# Editing a nanobody against the bacterial toxin RelE

The starting design was a 118-residue nanobody (VHH) modelled against a largely helical face of RelE, the toxin of a bacterial addiction module.

Target sequence: MKVIVRAKAKDDIDDLFAWIAKDNSTVAIKMVVNVHAHINRLETDGLAHMGHAGTVAGTLELVVYPYIIVYKVYERREIVIISVVHGARNR

Starting design: QVQLVESGGGLVQAGGSLRLSCVVSGSISSISIMGWYRQAPGKQRELVAAILSSGRQAYVDSVKGRFTISKDNAKKTVYLQMNSLKPEDTADYFCNLYTGIGGPPNVWGQGTQVTVSS

Folding the sequences together gives this model.
Amino acid sequence: MKVIVRAKAKDDIDDLFAWIAKDNSTVAIKMVVNVHAHINRLETDGLAHMGHAGTVAGTLELVVYPYIIVYKVYERREIVIISVVHGARNR
Amino acid sequence: QVQLVESGGGLVQAGGSLRLSCVVSGSISSISIMGWYRQAPGKQRELVAAILSSGRQAYVDSVKGRFTISKDNAKKTVYLQMNSLKPEDTADYFCNLYTGIGGPPNVWGQGTQVTVSS
């Protein structure tokens, strides 16, 4: 599977990084690494649908507590990362 | 394959400055984290500063206001400007690239030694 990260998702990752880094730079880096690692797992064959159905039709959600990766799987073996949101603020 | 080569280390008196460079060879993902870590003898490697592909930066408290991380995308180079150096900054400094997406997940350079004398 080929993963494409949309500009909004890149901005969301930047924002969560900046927010956490105000208090703890090491935790901020570990969280961004963890988000990247979960996105990377979607590239593995058979794991593209491991997220649960999202609140928006046609999307999937992968939890990286306390954040949620919102993504979509396309028939051309592409995965688009749409956003990364905080679970408490969007549930 | 991706490789990282650090340079710019050396011996400097307390209060002095050094600029470290990390040159990246190979392809870099559009979403990546680059950072500087350091390891003093007998201690664990610790984060110093990091920069996202977007340009967002983070620093550990012990270096805030003294160190600046930056990058030059055209030269595929990440820098660490170290001002107001202290003896406790003495360590091997390592460049790190983490992408996890479409590329090698965790790449380290060989390190460059910084020694700060009293």
């Amino acid at each position: 599977m080929k993963v494409i990260v949309r500009a909004k998702a890149k901005d969301d990752i930047d924002d969560l990084f900046a927010w956490i880094a105000k208090d703890n730079s090491t935790v901020a880096i570990k969280m961004v690494v963890n988000v990247h690692a979960h996105i990377n797992r979607l590239e593995t064959d058979g794991l593209a649908h491991m997220g649960h159905a999202g609140t928006v039709a046609g999307t999937l959600e992968l939890v990286v507590y306390p954040y949620i990766i919102v993504y979509k799987v396309y028939e051309r073996r592409e995965i688009v990362i749409i956003s990364v949101v905080h679970g408490a603020r969007n549930r | 394959q991706v490789q990282l080569v650090e340079s710019g280390g050396g011996l400097v008196q307390a209060g002095g400055s050094l600029r470290l460079s990390c040159v990246v060879s190979g392809s870099i993902s559009s979403i990546s984290i680059m950072g500087w870590y350091r390891q003093a003898p007998g201690k664990q490697r610790e984060l110093v500063a990091a920069i996202l592909s977007s340009g967002r930066q983070a620093y550990v408290d012990s270096v805030k206001g003294r160190f600046t991380i930056s990058k030059d995308n055209a030269k595929k180079t990440v820098y660490l400007q170290m001002n107001s150096l202290k003896p406790e900054d003495t360590a091997d400094y390592f460049c790190n690239l983490y992408t996890g997406i479409g590329g090698p997940p965790n790449v380290w350079g060989q390190g460059t030694q910084v020694t700060v004398s009293s």

Residues are numbered sequentially along each chain, not by an antibody scheme. CDR2 and framework residue Leu47 covered the target surface around Asp14, Phe17 and Ile29. CDR1 lay near target Lys10 and His36, while CDR3 followed the helix from target Val33 to Glu43 and reached Val3 on a strand. Every structure and binding effect described here was predicted by computation rather than measured. Each round edited the best design so far, called the baseline.

## 1. p.Tyr59Phe/p.Tyr98Asn

Binder Tyr59 made a backbone hydrogen bond to target Ser25, and Tyr98 rested against target Val33 and His36. Grafting p.Tyr59Phe/p.Tyr98Asn onto the baseline left its predicted grip about the same, and neither edit was kept. Phe59 retained the bond, while Asn98 touched only target Val33. Neither the hydroxyl at 59 nor the ring at 98 appeared essential.

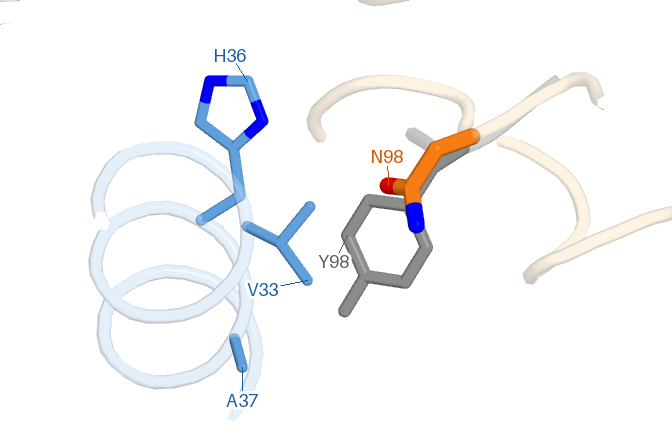
The p.Tyr98Asn edit beside target Val33, His36 and Ala37, with the old side chain gray, the new one orange and target residues blue. Here and below, any dashes link polar atoms that lie close in one sampled model; the text follows the consensus of the predictions, so the two can differ.

## 2. p.Ser30Asp/p.Ile31Val

In CDR1, Ser30 grazed target Lys10, and Ile31 contacted target Val5, Lys10 and His36. The paired edit hardly moved predicted binding and was set aside. Asp30 formed a salt bridge with target Lys10. Val31 packed only against that lysine, but made a backbone hydrogen bond to target His36. Gains and losses may have cancelled.

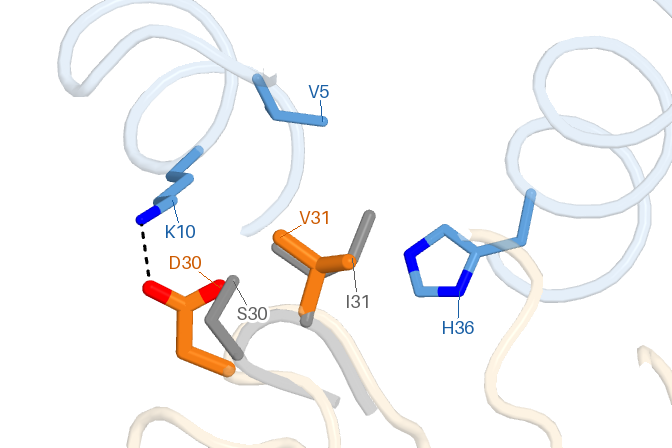
The p.Ser30Asp/p.Ile31Val edits with target Val5, Lys10 and His36.

## 3. p.Gln57Trp

Gln57 in CDR2 had only marginal contact with target Phe17. By the model's reckoning, the p.Gln57Trp variant was about as good a binder as the baseline, which stayed in place. Tryptophan engaged the target ring no better despite its size, suggesting that this position lay at the margin of the interface.

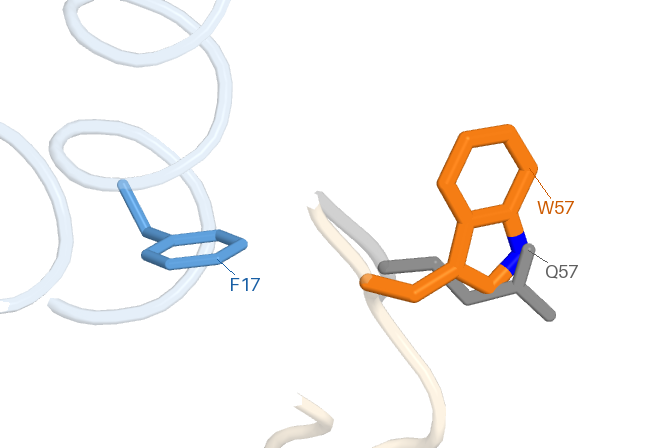
The p.Gln57Trp edit near target Phe17.

## 4. p.Gly100Ala

Gly100 in CDR3 skimmed target His36, Asn40 and Glu43. Engineered into the baseline, p.Gly100Ala tightened predicted binding and was carried forward.

Ala100 packed against target His36 and Ile39 and hydrogen-bonded to target Asn40, including backbone to backbone. Binder Pro105 also reached that asparagine, Ile101 left target Ile39, and the Arg56 salt bridge shifted from target Asp15 to Asp14. The added methyl probably filled a small gap against the helix, and alanine's lower flexibility may have steadied the loop.

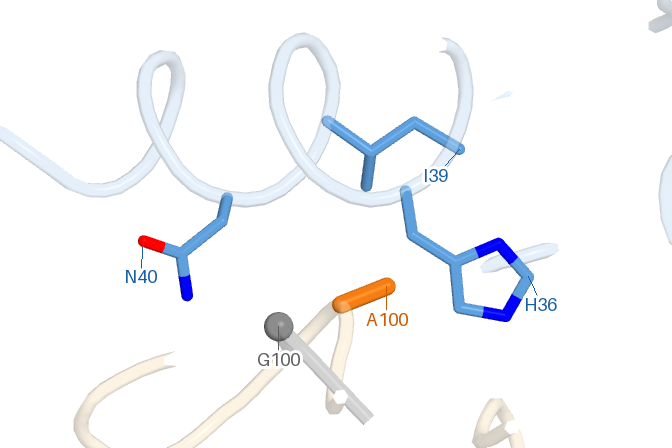
The p.Gly100Ala edit with target His36, Ile39 and Asn40.

## 5. p.Ile101Leu

Binder Ile101 lay against target Val3 and Glu43. Evaluation of p.Ile101Leu predicted poorer binding, and it was dropped. Leu101 kept both contacts and added a backbone hydrogen bond to target Asn40. However, binder Ala100 lost its contact with target Ile39 and its backbone-to-backbone bond, and Pro105 left target Asn40. In this version of the loop, altered branching may have unsettled the neighbours.

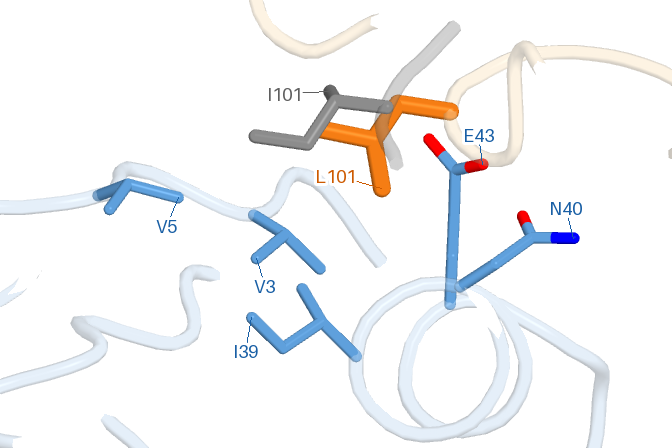
The p.Ile101Leu edit with target Val3, Val5, Ile39, Asn40 and Glu43.

## 6. p.Pro105Asp

Pro105 in CDR3 leaned on target Asn40. Introducing p.Pro105Asp loosened the baseline's modelled grip, so proline stayed. Asp105 found no stable partner, and binder Ala100 lost its backbone-to-backbone bond with target Asn40. A short, charged side chain was probably a poor substitute for a nonpolar packing surface.

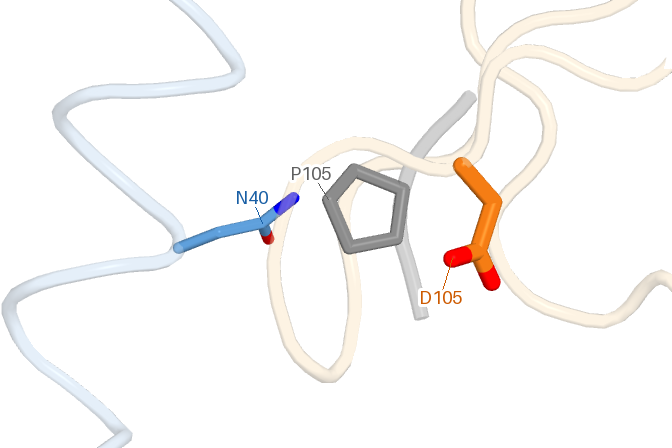
The p.Pro105Asp edit near target Asn40.

## 7. p.Arg56Glu/p.Gly102Phe

Binder Arg56 lay across target Asp14, Phe17 and Ala18, forming a salt bridge with the aspartate. Gly102 made a backbone hydrogen bond to target Glu43. Together, the edits severely impaired predicted binding and were discarded.

The variant could not be placed reliably on the target. Glutamate may have been repelled by target Asp14 and Asp15, and phenylalanine may have crowded CDR3, but their effects could not be separated.

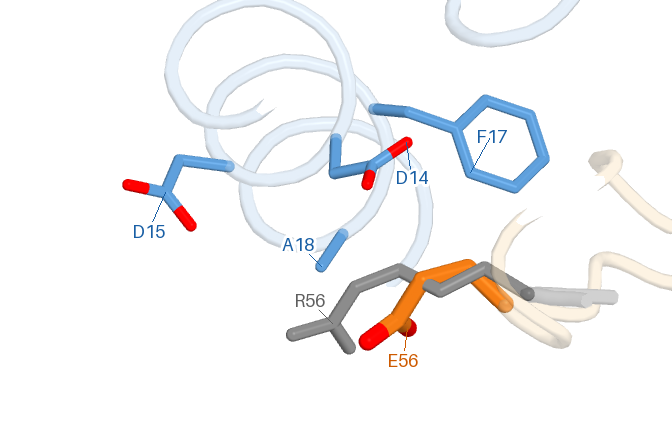
The p.Arg56Glu edit with target Asp14, Asp15, Phe17 and Ala18.

## 8. p.Ser30Asp/p.Thr99Gln

Binder Ser30 only brushed target Lys10, and Thr99 in CDR3 scarcely reached target His36 and Asn40. The model rated the p.Ser30Asp/p.Thr99Gln variant a stronger binder, and it became the baseline.

Asp30 formed a salt bridge with target Lys10, while Gln99 remained peripheral. Charge pairing was the visible gain, but neither edit was tested alone, and the same bridge had brought no net benefit in round 2.

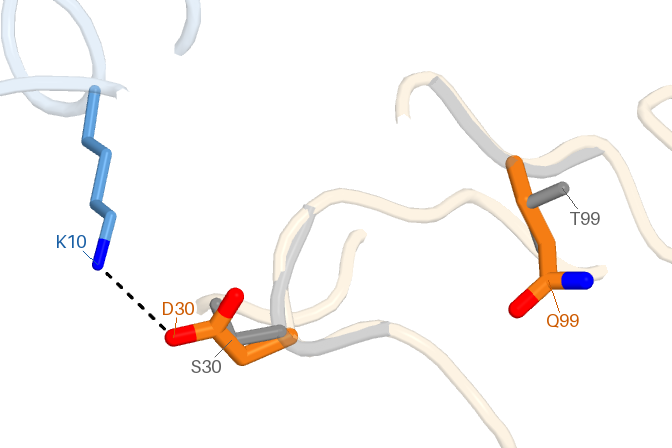
The p.Ser30Asp/p.Thr99Gln edits with target Lys10.

## 9. p.Tyr98Ile

Binder Tyr98 now covered target Val33, His36 and Ala37. Built into the baseline, p.Tyr98Ile weakened computed binding and was not kept. Ile98 reached only target Val33, and binder Ala100 lost its packing against target His36 and Ile39, although its neighbours picked up the histidine. Since asparagine had been tolerated here, isoleucine's branching or lack of polarity seemed a likelier cause than its smaller size.

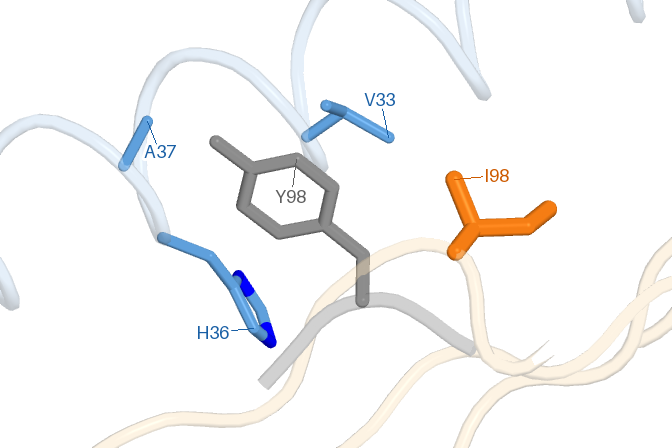
The p.Tyr98Ile edit with target Val33, His36 and Ala37.

## 10. p.Gly102Pro

Binder Gly102 held target Glu43 through a backbone hydrogen bond. Modelling p.Gly102Pro suggested poorer binding, and glycine was retained. Pro102 made no lasting target contact, and binder Ala100 and Pro105 both lost interactions with target Asn40. Proline lacks an amide hydrogen and restricts the backbone, either of which could have cost the bond to the glutamate.

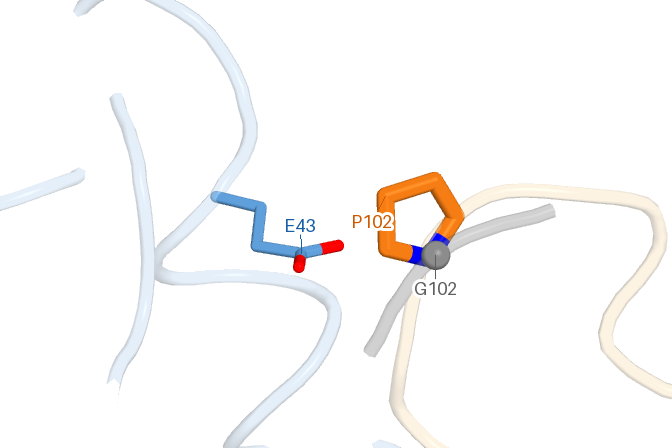
The p.Gly102Pro edit near target Glu43.

## 11. p.Leu52Thr/p.Ile101Ala

Leu52 in CDR2 touched target Phe17, and Ile101 touched target Val3 and Glu43. Adding p.Leu52Thr/p.Ile101Ala left the predicted grip essentially unchanged, and the baseline stood.

Thr52 stayed on target Phe17 and hydrogen-bonded to Asp14, while Ala101 stayed on target Val3 and made a backbone hydrogen bond to Asn40. Binder Ala100 and Gly102 lost their hydrogen bonds, so the new polar contacts may simply have replaced old ones.

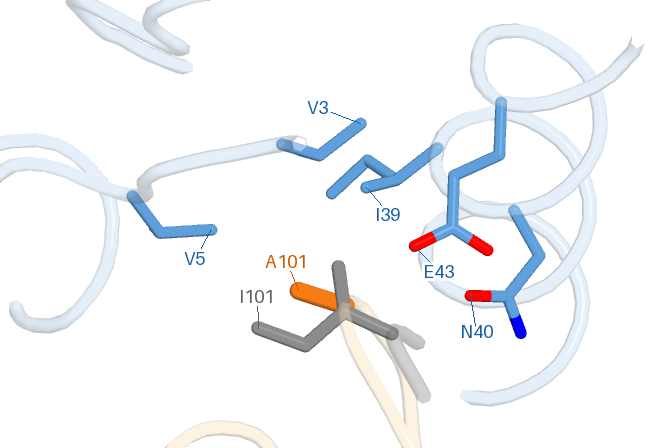
The p.Ile101Ala edit with target Val3, Val5, Ile39, Asn40 and Glu43.

## 12. p.Ala50His/p.Arg56Lys

In CDR2, Ala50 sat against target Ile29, and Arg56 spanned target Asp14, Phe17 and Ala18. The double edit impaired predicted binding and was dropped. His50 still touched target Ile29, but binder Ile33 no longer did, and Lys56 missed target Ala18. Crowding by histidine or the shorter reach of lysine could have been responsible.

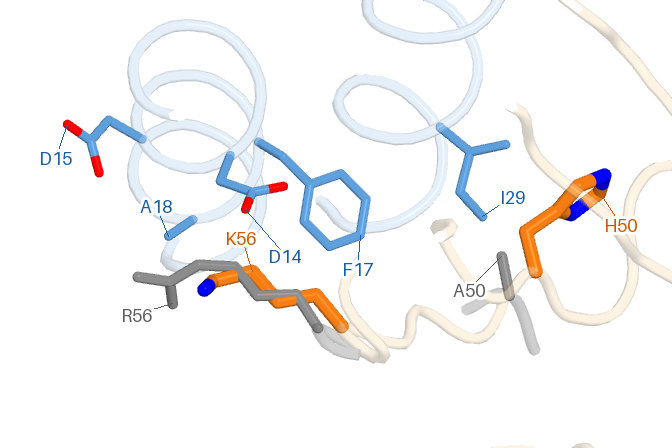
The p.Ala50His/p.Arg56Lys edits with target Asp14, Asp15, Phe17, Ala18 and Ile29.

## 13. p.Ile31Val

Binder Ile31 contacted target Val5, Lys10 and His36. By the model's estimate, the p.Ile31Val variant bound more strongly than the baseline, and the edit was kept. Val31 retained the same partners, and binder Ile101 lost contact with target Glu43, so the contacts did not explain the gain. Valine had been part of a neutral pair in round 2, suggesting that its value depended on the surrounding sequence.

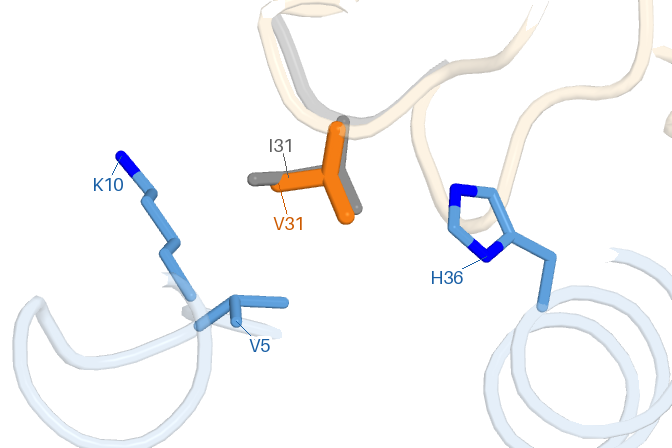
The p.Ile31Val edit with target Val5, Lys10 and His36.

## 14. p.Leu52Phe/p.Ala58Val

In CDR2, Leu52 met target Asp14 and Phe17, while Ala58 nestled among target Phe17, Ser25 and Ile29. Placed in the baseline, p.Leu52Phe/p.Ala58Val greatly loosened predicted binding and was discarded.

Phe52 kept target Phe17 but traded Asp14 for Ile29 and Val32. Val58 touched only target Phe17, and binder Leu47 lost target Thr26. Enlarging both side chains probably overfilled a closely fitted patch.

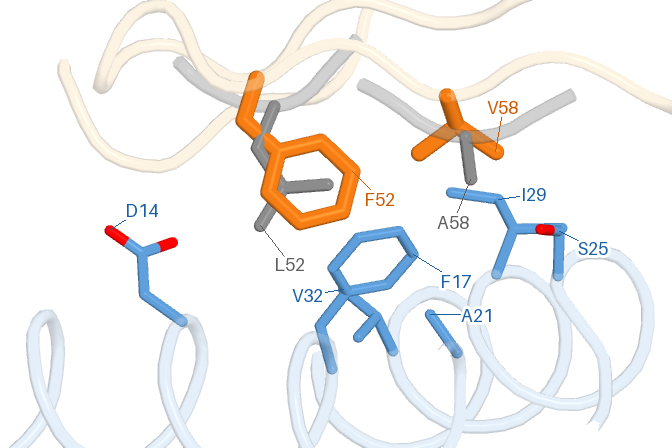
The p.Leu52Phe/p.Ala58Val edits with target Asp14, Phe17, Ala21, Ser25, Ile29 and Val32.

## 15. p.Tyr98Asn/p.Pro105Leu

Binder Tyr98 rested on target Val33, His36 and Ala37, and Pro105 on target Asn40. Computation pointed to better binding for p.Tyr98Asn/p.Pro105Leu, and both edits entered the baseline.

Asn98 kept target Val33 and hydrogen-bonded to His36, while Leu105 spread over target His36, Ala37 and Asn40. Leucine may have taken up surface vacated by the tyrosine ring, although neither edit was isolated. Binder Val31 left target His36, and Ala100 lost its backbone-to-backbone bond, which therefore appeared dispensable.

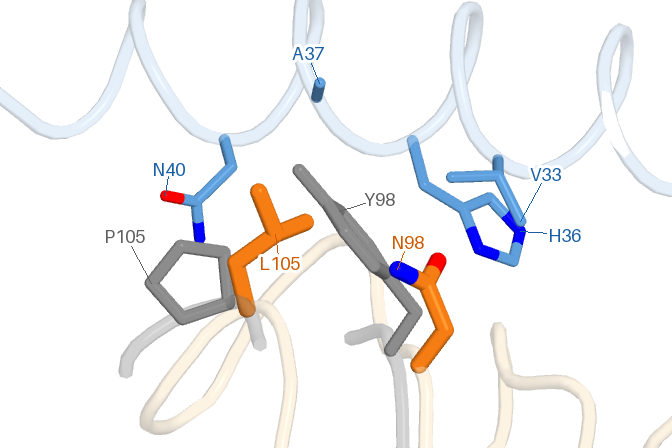
The p.Tyr98Asn/p.Pro105Leu edits with target Val33, His36, Ala37 and Asn40.

## 16. p.Ile33Arg/p.Ala100Thr

Ile33 in CDR1 pressed against target Ile29 and His36, and Ala100 against target His36 and Ile39. Grafting on p.Ile33Arg/p.Ala100Thr sharply weakened the predicted grip, and the baseline was retained. No reliable bound arrangement emerged. A buried arginine charge or excess bulk from threonine was a plausible cause, but no contacts were available to confirm either.

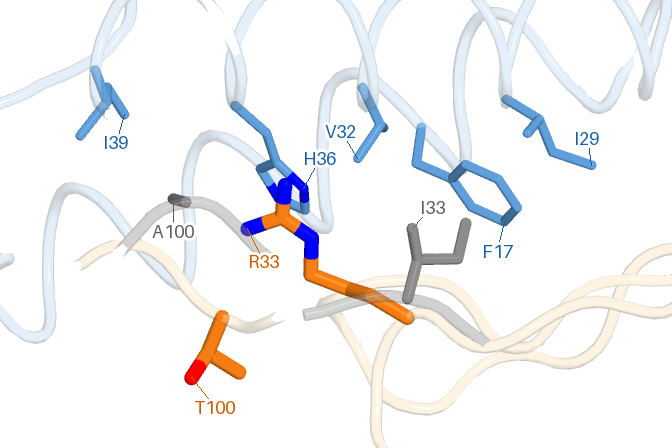
The p.Ile33Arg/p.Ala100Thr variant laid onto the earlier design's pose, with target Phe17, Ile29, Val32, His36 and Ile39.

## 17. p.Ile101Leu

Binder Ile101 now lay on target Val3 and Val5. The p.Ile101Leu edit made little difference to predicted binding and was not adopted. Leu101 contacted target Val3, Ile39 and Glu43, and binder Ile33 gained target Phe17 and Val32. Unlike in round 5, the neighbouring residues lost nothing, which may explain why the same edit was tolerated here.

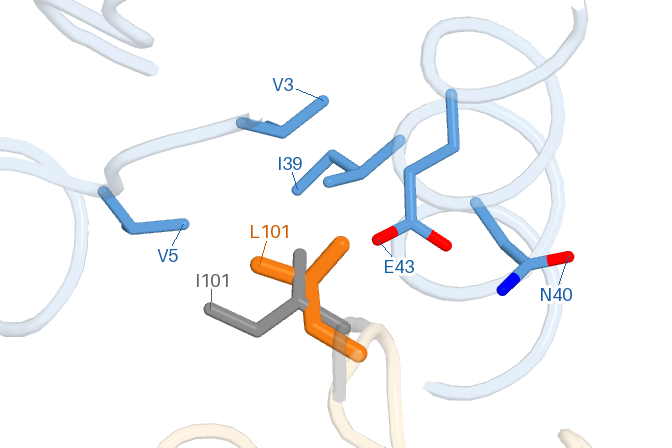
The p.Ile101Leu edit with target Val3, Val5, Ile39, Asn40 and Glu43.

## The final design and what RelE favors

The best design came from round 15 and carried p.Ser30Asp/p.Ile31Val/p.Tyr98Asn/p.Thr99Gln/p.Gly100Ala/p.Pro105Leu. It was predicted to bind far better than the start, with a confidently modelled interface.

Final design: QVQLVESGGGLVQAGGSLRLSCVVSGSISDVSIMGWYRQAPGKQRELVAAILSSGRQAYVDSVKGRFTISKDNAKKTVYLQMNSLKPEDTADYFCNLNQAIGGPLNVWGQGTQVTVSS

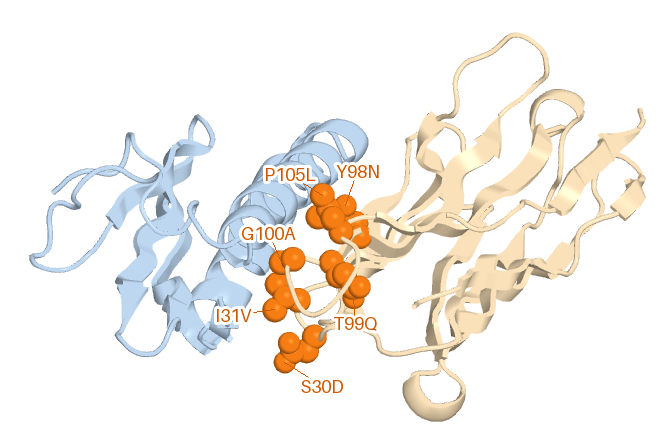
The whole final complex, with the target pale blue, the binder pale orange and side chains that differ from the start as orange spheres.

The predictions favored a CDR3 fitted closely to the target helix around His36 and Asn40. On the binder, this meant a small alanine at 100, glycine at 102 for the backbone bond to target Glu43, and a polar asparagine at 98 paired with a nonpolar leucine at 105. An aliphatic residue at 101 covered target Val3, and no replacement tried bettered isoleucine.

In CDR1, they favored a compact valine at 31 and retained the nonpolar Ile33. Asp30, adopted together with Gln99, complemented target Lys10. The patch around target Phe17 and Ile29 was best served by the original binder residues: small Ala50 and Ala58, aliphatic Leu47 and Leu52, and the long, positive Arg56. Binder Ser54 and the Tyr59 backbone added hydrogen bonds to target Asp14 and Ser25, respectively.

The predictions disfavored isoleucine at binder position 98, proline at 102 and aspartate at 105, as well as histidine at 50 combined with lysine at 56. The largest predicted losses came from pairs that enlarged both 52 and 58, combined an acid at 56 with bulk at 102, or combined arginine at 33 with threonine at 100. Each of these pairs enlarged a glycine or alanine at the interface, suggesting that positions already fitted closely to RelE are best kept small.